Designing a minibinder for a pentatricopeptide repeat-containing protein

The target is a pentatricopeptide repeat-containing protein from Mesangiospermae.

Target sequence: MISRLASANQFKAAEELVDRMKNEKCSFTEEIFLSMFRAYGRAHKPNDVLRVFNMMKEYKFEPTEKLYVSVFAILVNESQLKMAKKFFKYMKEMGIPRSTRIINILIKAFCMNEGTMDSALRVFRDA

Starting binder: MSLIEEFKKKIEEIKKNPGSEKSFEEAEKLLAMILEEYYKNDNPSDDDLDELFDLLIEIREVNQ

Backbone model:
């Protein structure tokens, strides 16, 4: 239900349903938050992605590594590099592994700049 | 001079002469070579990643 509402950009309804789940003491799943992050990312709302991420703490849901990486990817893909750097440092403080997947996210953001995509992809594919 | 020093020098040139497509293209090529070095290191350090962030921010800021 929540991921369907988020896919339809009905964010207020999706968040109200999540809040209702907290009040009824329902279990939260990783997929609920992932669907909200993806929907806010598609709507170009990176500040709301961070707000929902912080809301997970309020609901006592411990974010998984996948959730951390998903938020980071959205911030980078939305050209919020200063926010992404702050979040990246936060991931280090929380002990979240930083890997070549992080580098690939940064490369993708750089390659979306016109004139460098083809060259950068060739260099990194053939290395 | 390291690739990073060359990149930063090129960024300063762009700041002094905004709108130079050639200087920007040269900065992009230098950044691509720097990224290749980080990619060859399967486990880049946190300091390496912080440095990479700074380079990406710098080139984004002069691309206006």
């Amino acid at each position: 239900m929540i991921s369907r509402l988020a896919s339809a950009n009905q964010f207020k309804a999706a968040e109200e349903l999540v809040d209702r789940m907290k009040n009824e003491k329902c279990s939260f799943t990783e997929e609920i938050f992932l669907s909200m992050f993806r929907a806010y990312g598609r709507a170009h709302k990176p500040n709301d992605v961070l707000r929902v991420f912080n809301m997970m703490k309020e609901y006592k849901f411990e974010p998984t590594e996948k959730l951390y990486v998903s938020v980071f990817a959205i911030l980078v893909n939305e050209s919020q590099l200063k926010m992404a750097k702050k979040f990246f440092k936060y991931m280090k403080e929380m002990g979240i592994p930083r890997s070549t997947r992080i580098i690939n996210i940064l490369i993708k953001a750089f390659c979306m700049n016109e004139g460098t995509m083809d060259s950068a992809l060739r260099v990194f594919r053939d290395a | 001079m390291s690739l990073i020093e060359e990149f930063k020098k090129k960024i300063e040139e762009i700041k002094k002469n905004p709108g130079s497509e050639k200087s920007f293209e040269e900065a992009e090529k230098l950044l691509a070579m720097i990224l290749e070095e980080y990619y060859k290191n399967d486990n880049p350090s946190d300091d390496d990643l912080d440095e990479l962030f700074d380079l990406l921010i710098e080139i984004r800021e002069v691309n206006q």

All structures and outcomes here are computed predictions, and none has been measured.

Step 1. The binder receives P44V, D46T and L52N. Loop residue P44 rests on target I103, while in helix 3, D46 forms salt bridges with target K92 and R98, and L52 lies against target L106. The set is computed to be unfavorable, and the starting design remains the incumbent. No reliable bound arrangement emerges. Removing an acid beside basic residues, making a hydrophobic contact polar and loosening the loop could each contribute.

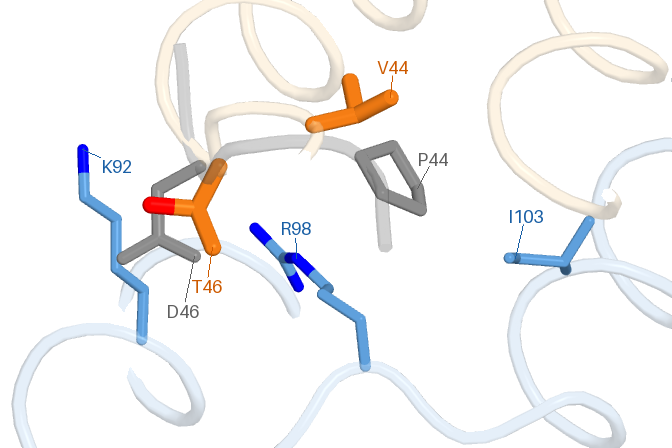
Binder mutations D46T and P44V near target K92, R98 and I103, with old side chains gray, new ones orange and target residues blue. In every panel, a dashed line is a polar contact in that particular model; the description keeps to bonds found in a majority of the models.

Step 2. Next come K29T in helix 2 and F53I in helix 3. K29 has no lasting target contact, whereas F53 sits among target F72, A84, K85, F88 and L106. The pair is predicted to be highly advantageous and becomes the incumbent. I53 keeps these neighbors except A84, and T29 grazes target S119. Binder D50 gains salt bridges to target K85 and K92, while D46 loses its bridge to K92. The P44 backbone now hydrogen-bonds to target R98, and the I103 contact goes. A smaller hydrophobic residue may seat helix 3 better, though neither mutation is tested alone.

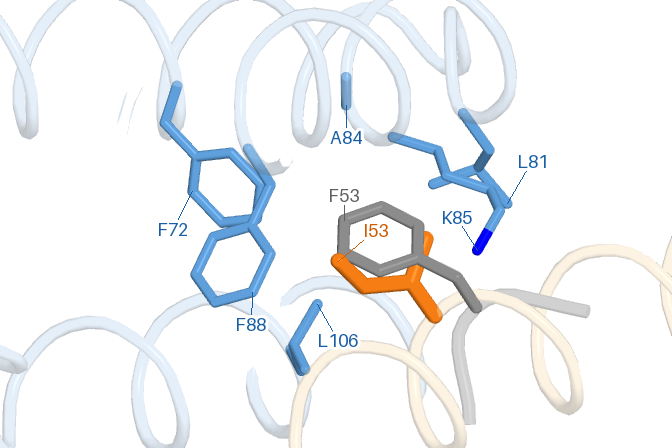
Binder F53I among target F72, A84, K85, F88 and L106.

Step 3. L31A shortens a helix 2 leucine touching target F110, and E61D shortens the helix 3 acid paired with target K82. Together they are expected to reduce affinity sharply, so the incumbent stays. The binder cannot be placed with confidence. Both side chains may need their length, one to cover the aromatic ring and the other to reach the lysine.

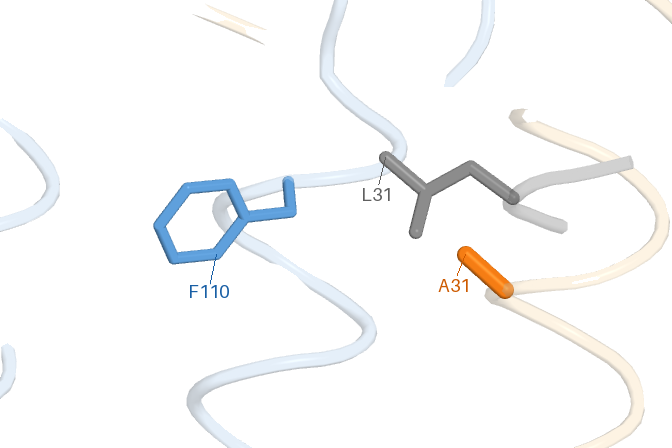
Binder L31A beside target F110.

Step 4. This step combines E28T and D47E. E28 in helix 2 lies against target T116, and D47 in helix 3 only brushes target K92. The result is computed to be strongly unfavorable and is set aside. The model finds no dependable pose, and the modest original contacts do not explain why.

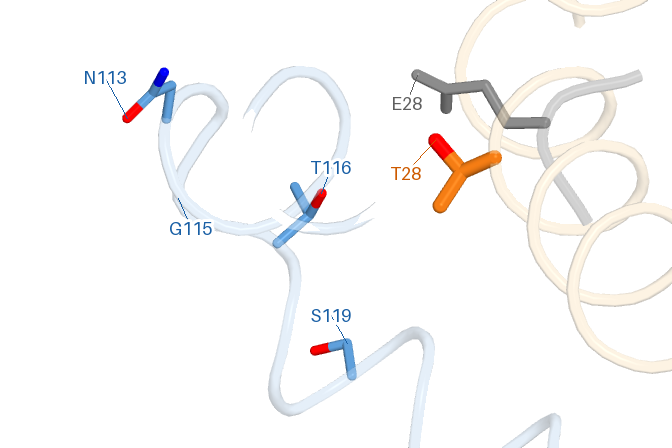
Binder E28T near target N113, G115, T116 and S119.

Step 5. Both M33L and Y39P fall in helix 2, where M33 grazes target V123 and Y39 rests on target I107. They are predicted to be severely damaging and are dropped. No trustworthy complex results. Proline is the likelier cause, since it removes the aromatic ring and lacks the backbone NH that a helix uses for hydrogen bonding.

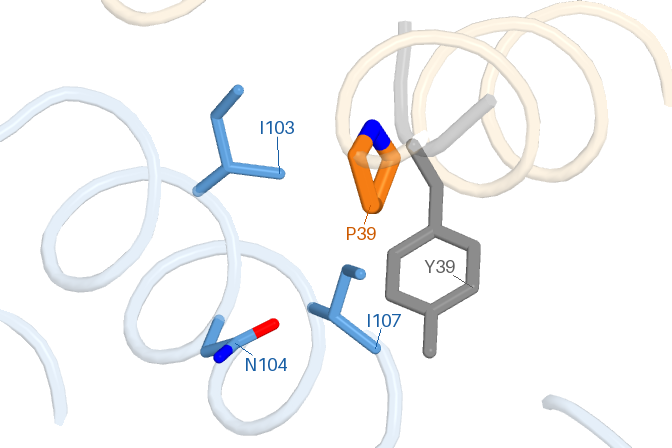
Binder Y39P near target I103, N104 and I107.

Step 6. L35M alone changes a helix 2 residue that contacts target I107 and F110. It is predicted to be tolerated, with no clear gain, and the incumbent keeps leucine. M35 holds the same partners, and binder Y39 picks up target F124. One flexible hydrophobic side chain apparently substitutes for another of similar size.

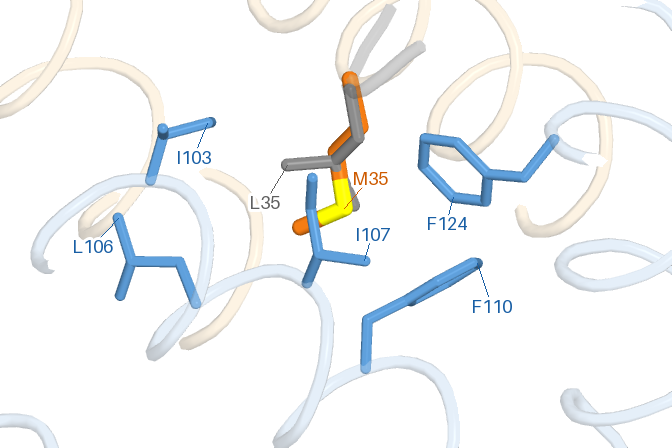
Binder L35M with target I103, L106, I107, F110 and F124.

Step 7. A32L enlarges a helix 2 alanine lying against target F110 and V123. The mutation is expected to reduce affinity and is not kept. L32 still touches F110 but loses V123. The helix probably approaches the target too closely here to accommodate a larger side chain.

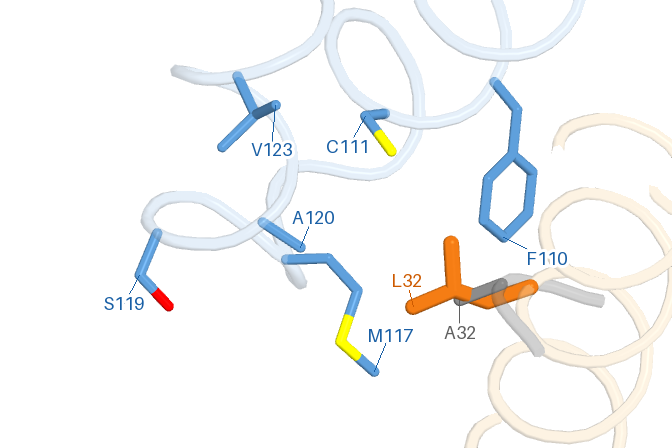
Binder A32L near target F110, S119 and V123.

Step 8. The mutations are Y38I, D46R and R60F. Y38 in helix 2 skims target I103, and D46 lies against target K92 and R98. R60 in helix 3 contacts target L81 and hydrogen-bonds to the backbone of target A109. The combination is computed to be very unfavorable, leaving the incumbent in place. Its pose is uncertain, but R46 would bring positive charge to a basic patch, and F60 cannot donate the side-chain hydrogen bond.

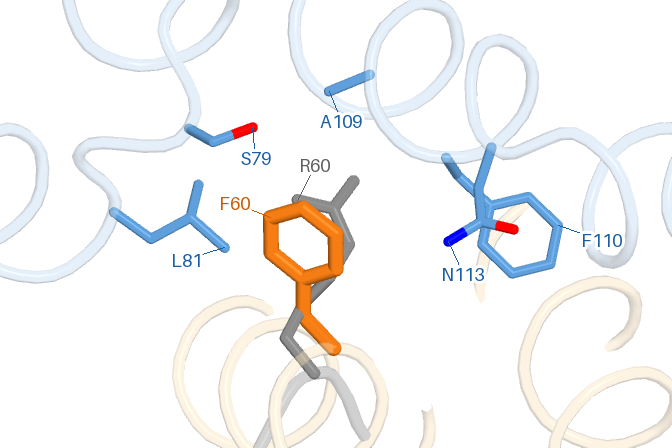
Binder R60F, overlaid on the earlier design's pose, near target S79, L81 and A109.

Step 9. A32V, L35I and L49V all introduce beta-branched residues. A32 touches target F110 and V123, L35 touches target I107 and F110, and L49 in helix 3 touches target F88, R98 and I102. The set is predicted to be damaging and is discarded. V32 trades V123 for target S119, I35 keeps its partners, and V49 trades R98 for target S99 and I103. Despite some new packing elsewhere, the binder loses the P44–R98 hydrogen bond, the D50–K85 salt bridge and the I53–F88 contact. The altered shapes may shift both helices.

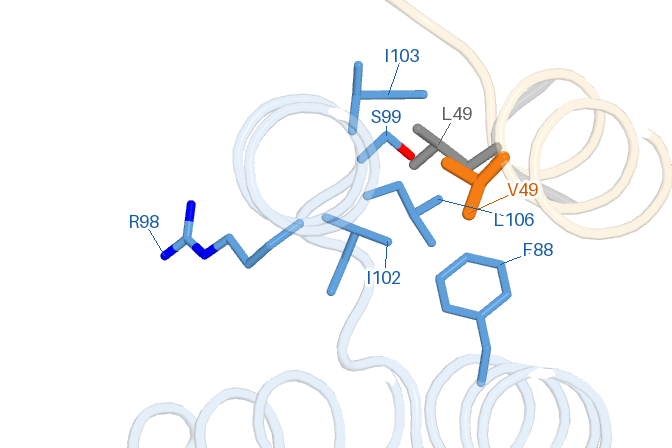
Binder L49V among target F88, R98, S99, I102 and I103.

Step 10. Now E25R and E36L in helix 2 accompany D50E in helix 3. E25 has no stable partner, E36 lies on target V123 and F124, and D50 pairs with target K85 and K92. These mutations are expected to enhance affinity and are carried forward. R25 lightly touches target E114, G115, T116 and S119, and L36 rests on F124. E50 lies along target K85, F88 and K89, keeping only the bridge to K92, which binder D47 now also engages. Leucine plausibly suits the aromatic surface and glutamate adds reach, but their shares cannot be separated.

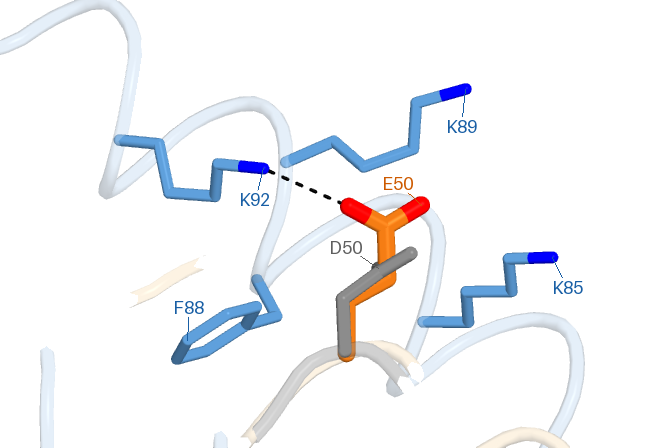
Binder D50E with target K85, F88, K89 and K92.

Step 11. L56Q, I57L and R60H all alter helix 3. L56 contacts target L106 and F110, and I57 contacts target L81, K82 and K85. R60 touches target L81 and hydrogen-bonds to target S79 and the A109 backbone. The variant is computed to be unfavorable, and the incumbent stands. Q56 gains a hydrogen bond to the L106 backbone but leaves F110, L57 loses K85, and H60 retains only L81. New polar contacts, including a bridge from binder E50 to target K89, seem not to repay the lost packing and arginine bonds.

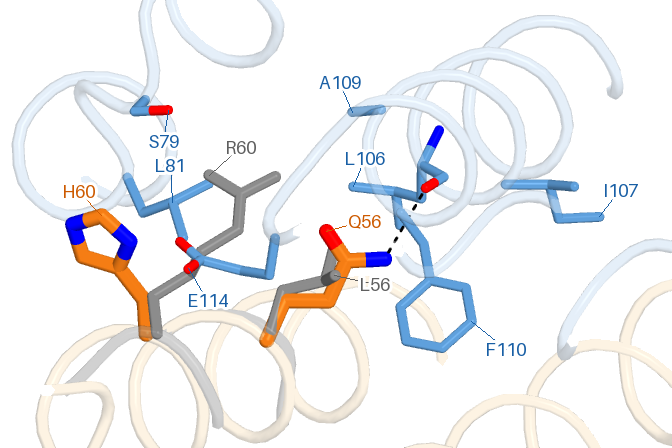
Binder R60H and L56Q near target S79, L81, L106, A109 and F110.

Step 12. L35M returns, this time with S45T. L35 lies on target I107 and F110, and loop residue S45 grazes target R98. The pair is predicted to be neutral and is not adopted. M35 also reaches target L106, while T45 remains peripheral. As in step 6, an added contact need not improve the design.

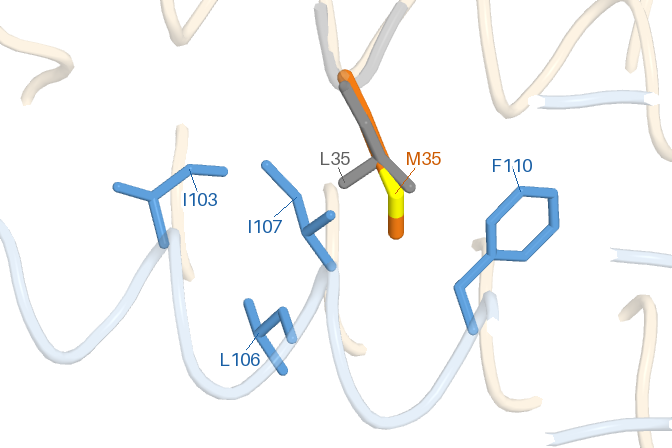
Binder L35M with target I103, L106, I107 and F110.

Step 13. E28T is now made alone. In this incumbent, E28 lies against target T116 and hydrogen-bonds to both it and target S119. The mutation is computed to be favorable and joins the incumbent. T28 keeps the T116 packing and the S119 bond. Binder F24 gains target G115, T29 hydrogen-bonds to target R122, and A32 reaches target F124, suggesting that the shorter residue lets helix 2 settle closer. The opposite outcome in step 4 could reflect either D47E or the different background.

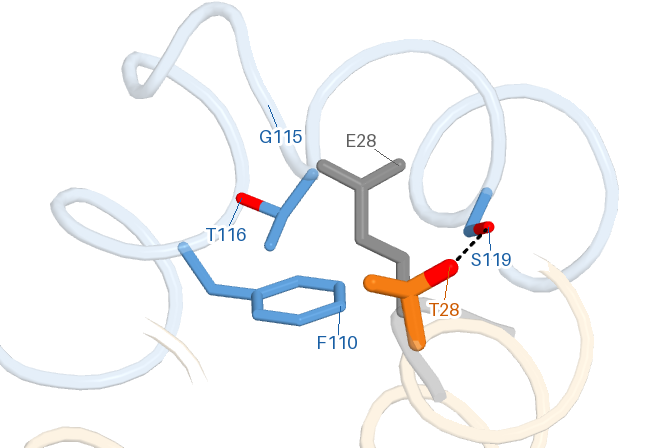
Binder E28T near target F110, G115, T116 and S119.

Step 14. F24H and L31N make helix 2 more polar where F24 touches target G115 and L31 touches target F110. The prediction is that they are highly damaging, so neither is kept. H24 has no persistent partner, and N31 stays on F110, where an amide is probably a poor substitute for leucine. The binder also loses the T28–S119 and T29–R122 hydrogen bonds and the A32–F110 contact.

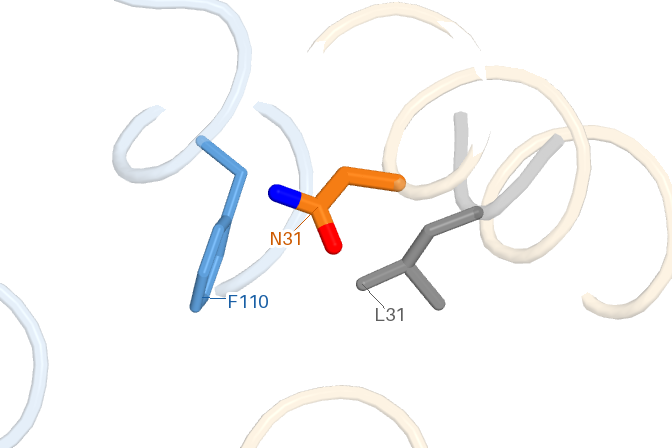
Binder L31N beside target F110, with the old binder overlaid on the new pose.

Step 15. R25V replaces a residue skimming target S119 and R122, and L49A trims one lying against target F88 and I102. Affinity is expected to fall steeply, and the incumbent is retained. V25 still grazes S119, while A49 keeps only F88. The T29–R122 and A32–F124 contacts also disappear. Alanine may underfill the hydrophobic site, consistent with step 9, although both steps include other mutations.

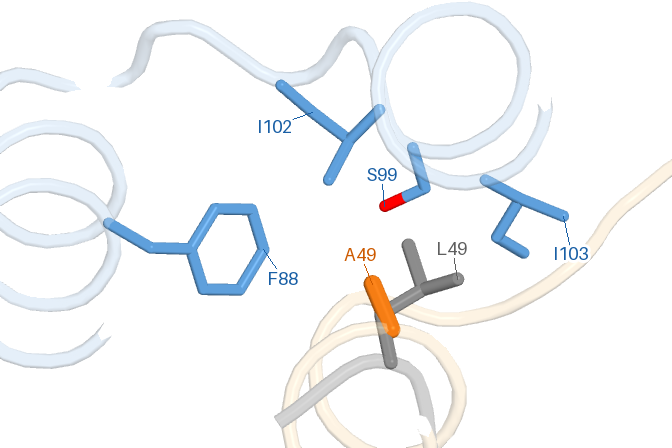
Binder L49A near target F88, S99, I102 and I103.

Step 16. The mutations are L31F, E50R and L52I. L31 contacts target F110, and L52 contacts target L106. E50 lies along target K85, F88 and K89 and pairs with target K92. The set is computed to be strongly unfavorable and is rejected. F31 and I52 keep their partners, but R50 retains only F88, and the A32–F124 and L56–L106 contacts vanish. Charge reversal among lysines is a likely cause, though the changes in hydrophobic shape may also matter.

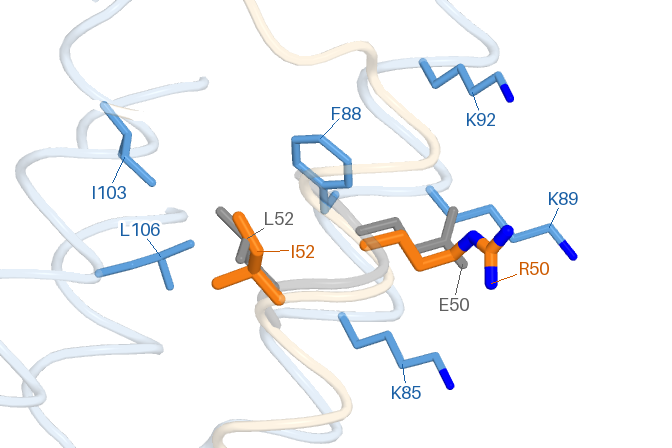
Binder E50R and L52I with target K85, F88, K89, K92 and L106.

The best design is the incumbent from step 13, which carries E25R, E28T, K29T, E36L, D50E and F53I. It has a confidently modeled interface and is predicted to be far more favorable than the start.

Final binder: MSLIEEFKKKIEEIKKNPGSEKSFREATTLLAMILLEYYKNDNPSDDDLEELIDLLIEIREVNQ

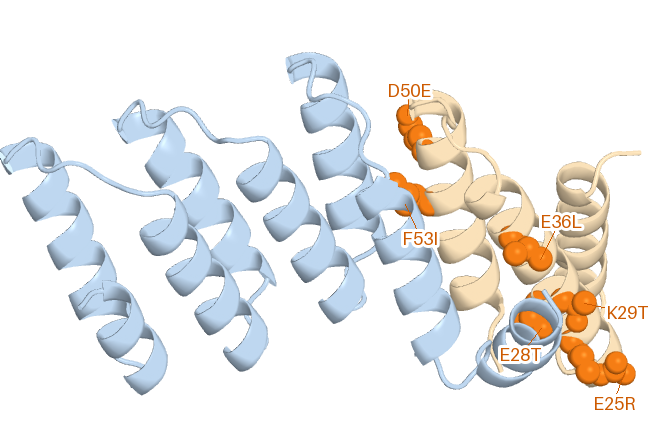
The final complex, with the target pale blue, the binder pale orange and side chains that differ from the start as orange spheres.

For this target, the predictions favor a hydrophobic center. Binder L31, L35, L36 and Y39 cover target I107, F110 and F124, while L49, L52, I53 and L56 cover target F72, F88, I102 and L106. Position 32 does best as a small alanine, and position 35 also accepts methionine.

Around that center, the predictions favor acids at binder 46, 47, 50, 54 and 61, facing target K82, K85, K92 and R98. They also favor threonines at 28 and 29 for target S119 and R122, and arginine at 60 for target S79 and the A109 backbone. They disfavor bulk at 32 and, on evidence from combined mutations, positive charge at 46 or 50, proline at 39, and polar or very small replacements for the interface leucines.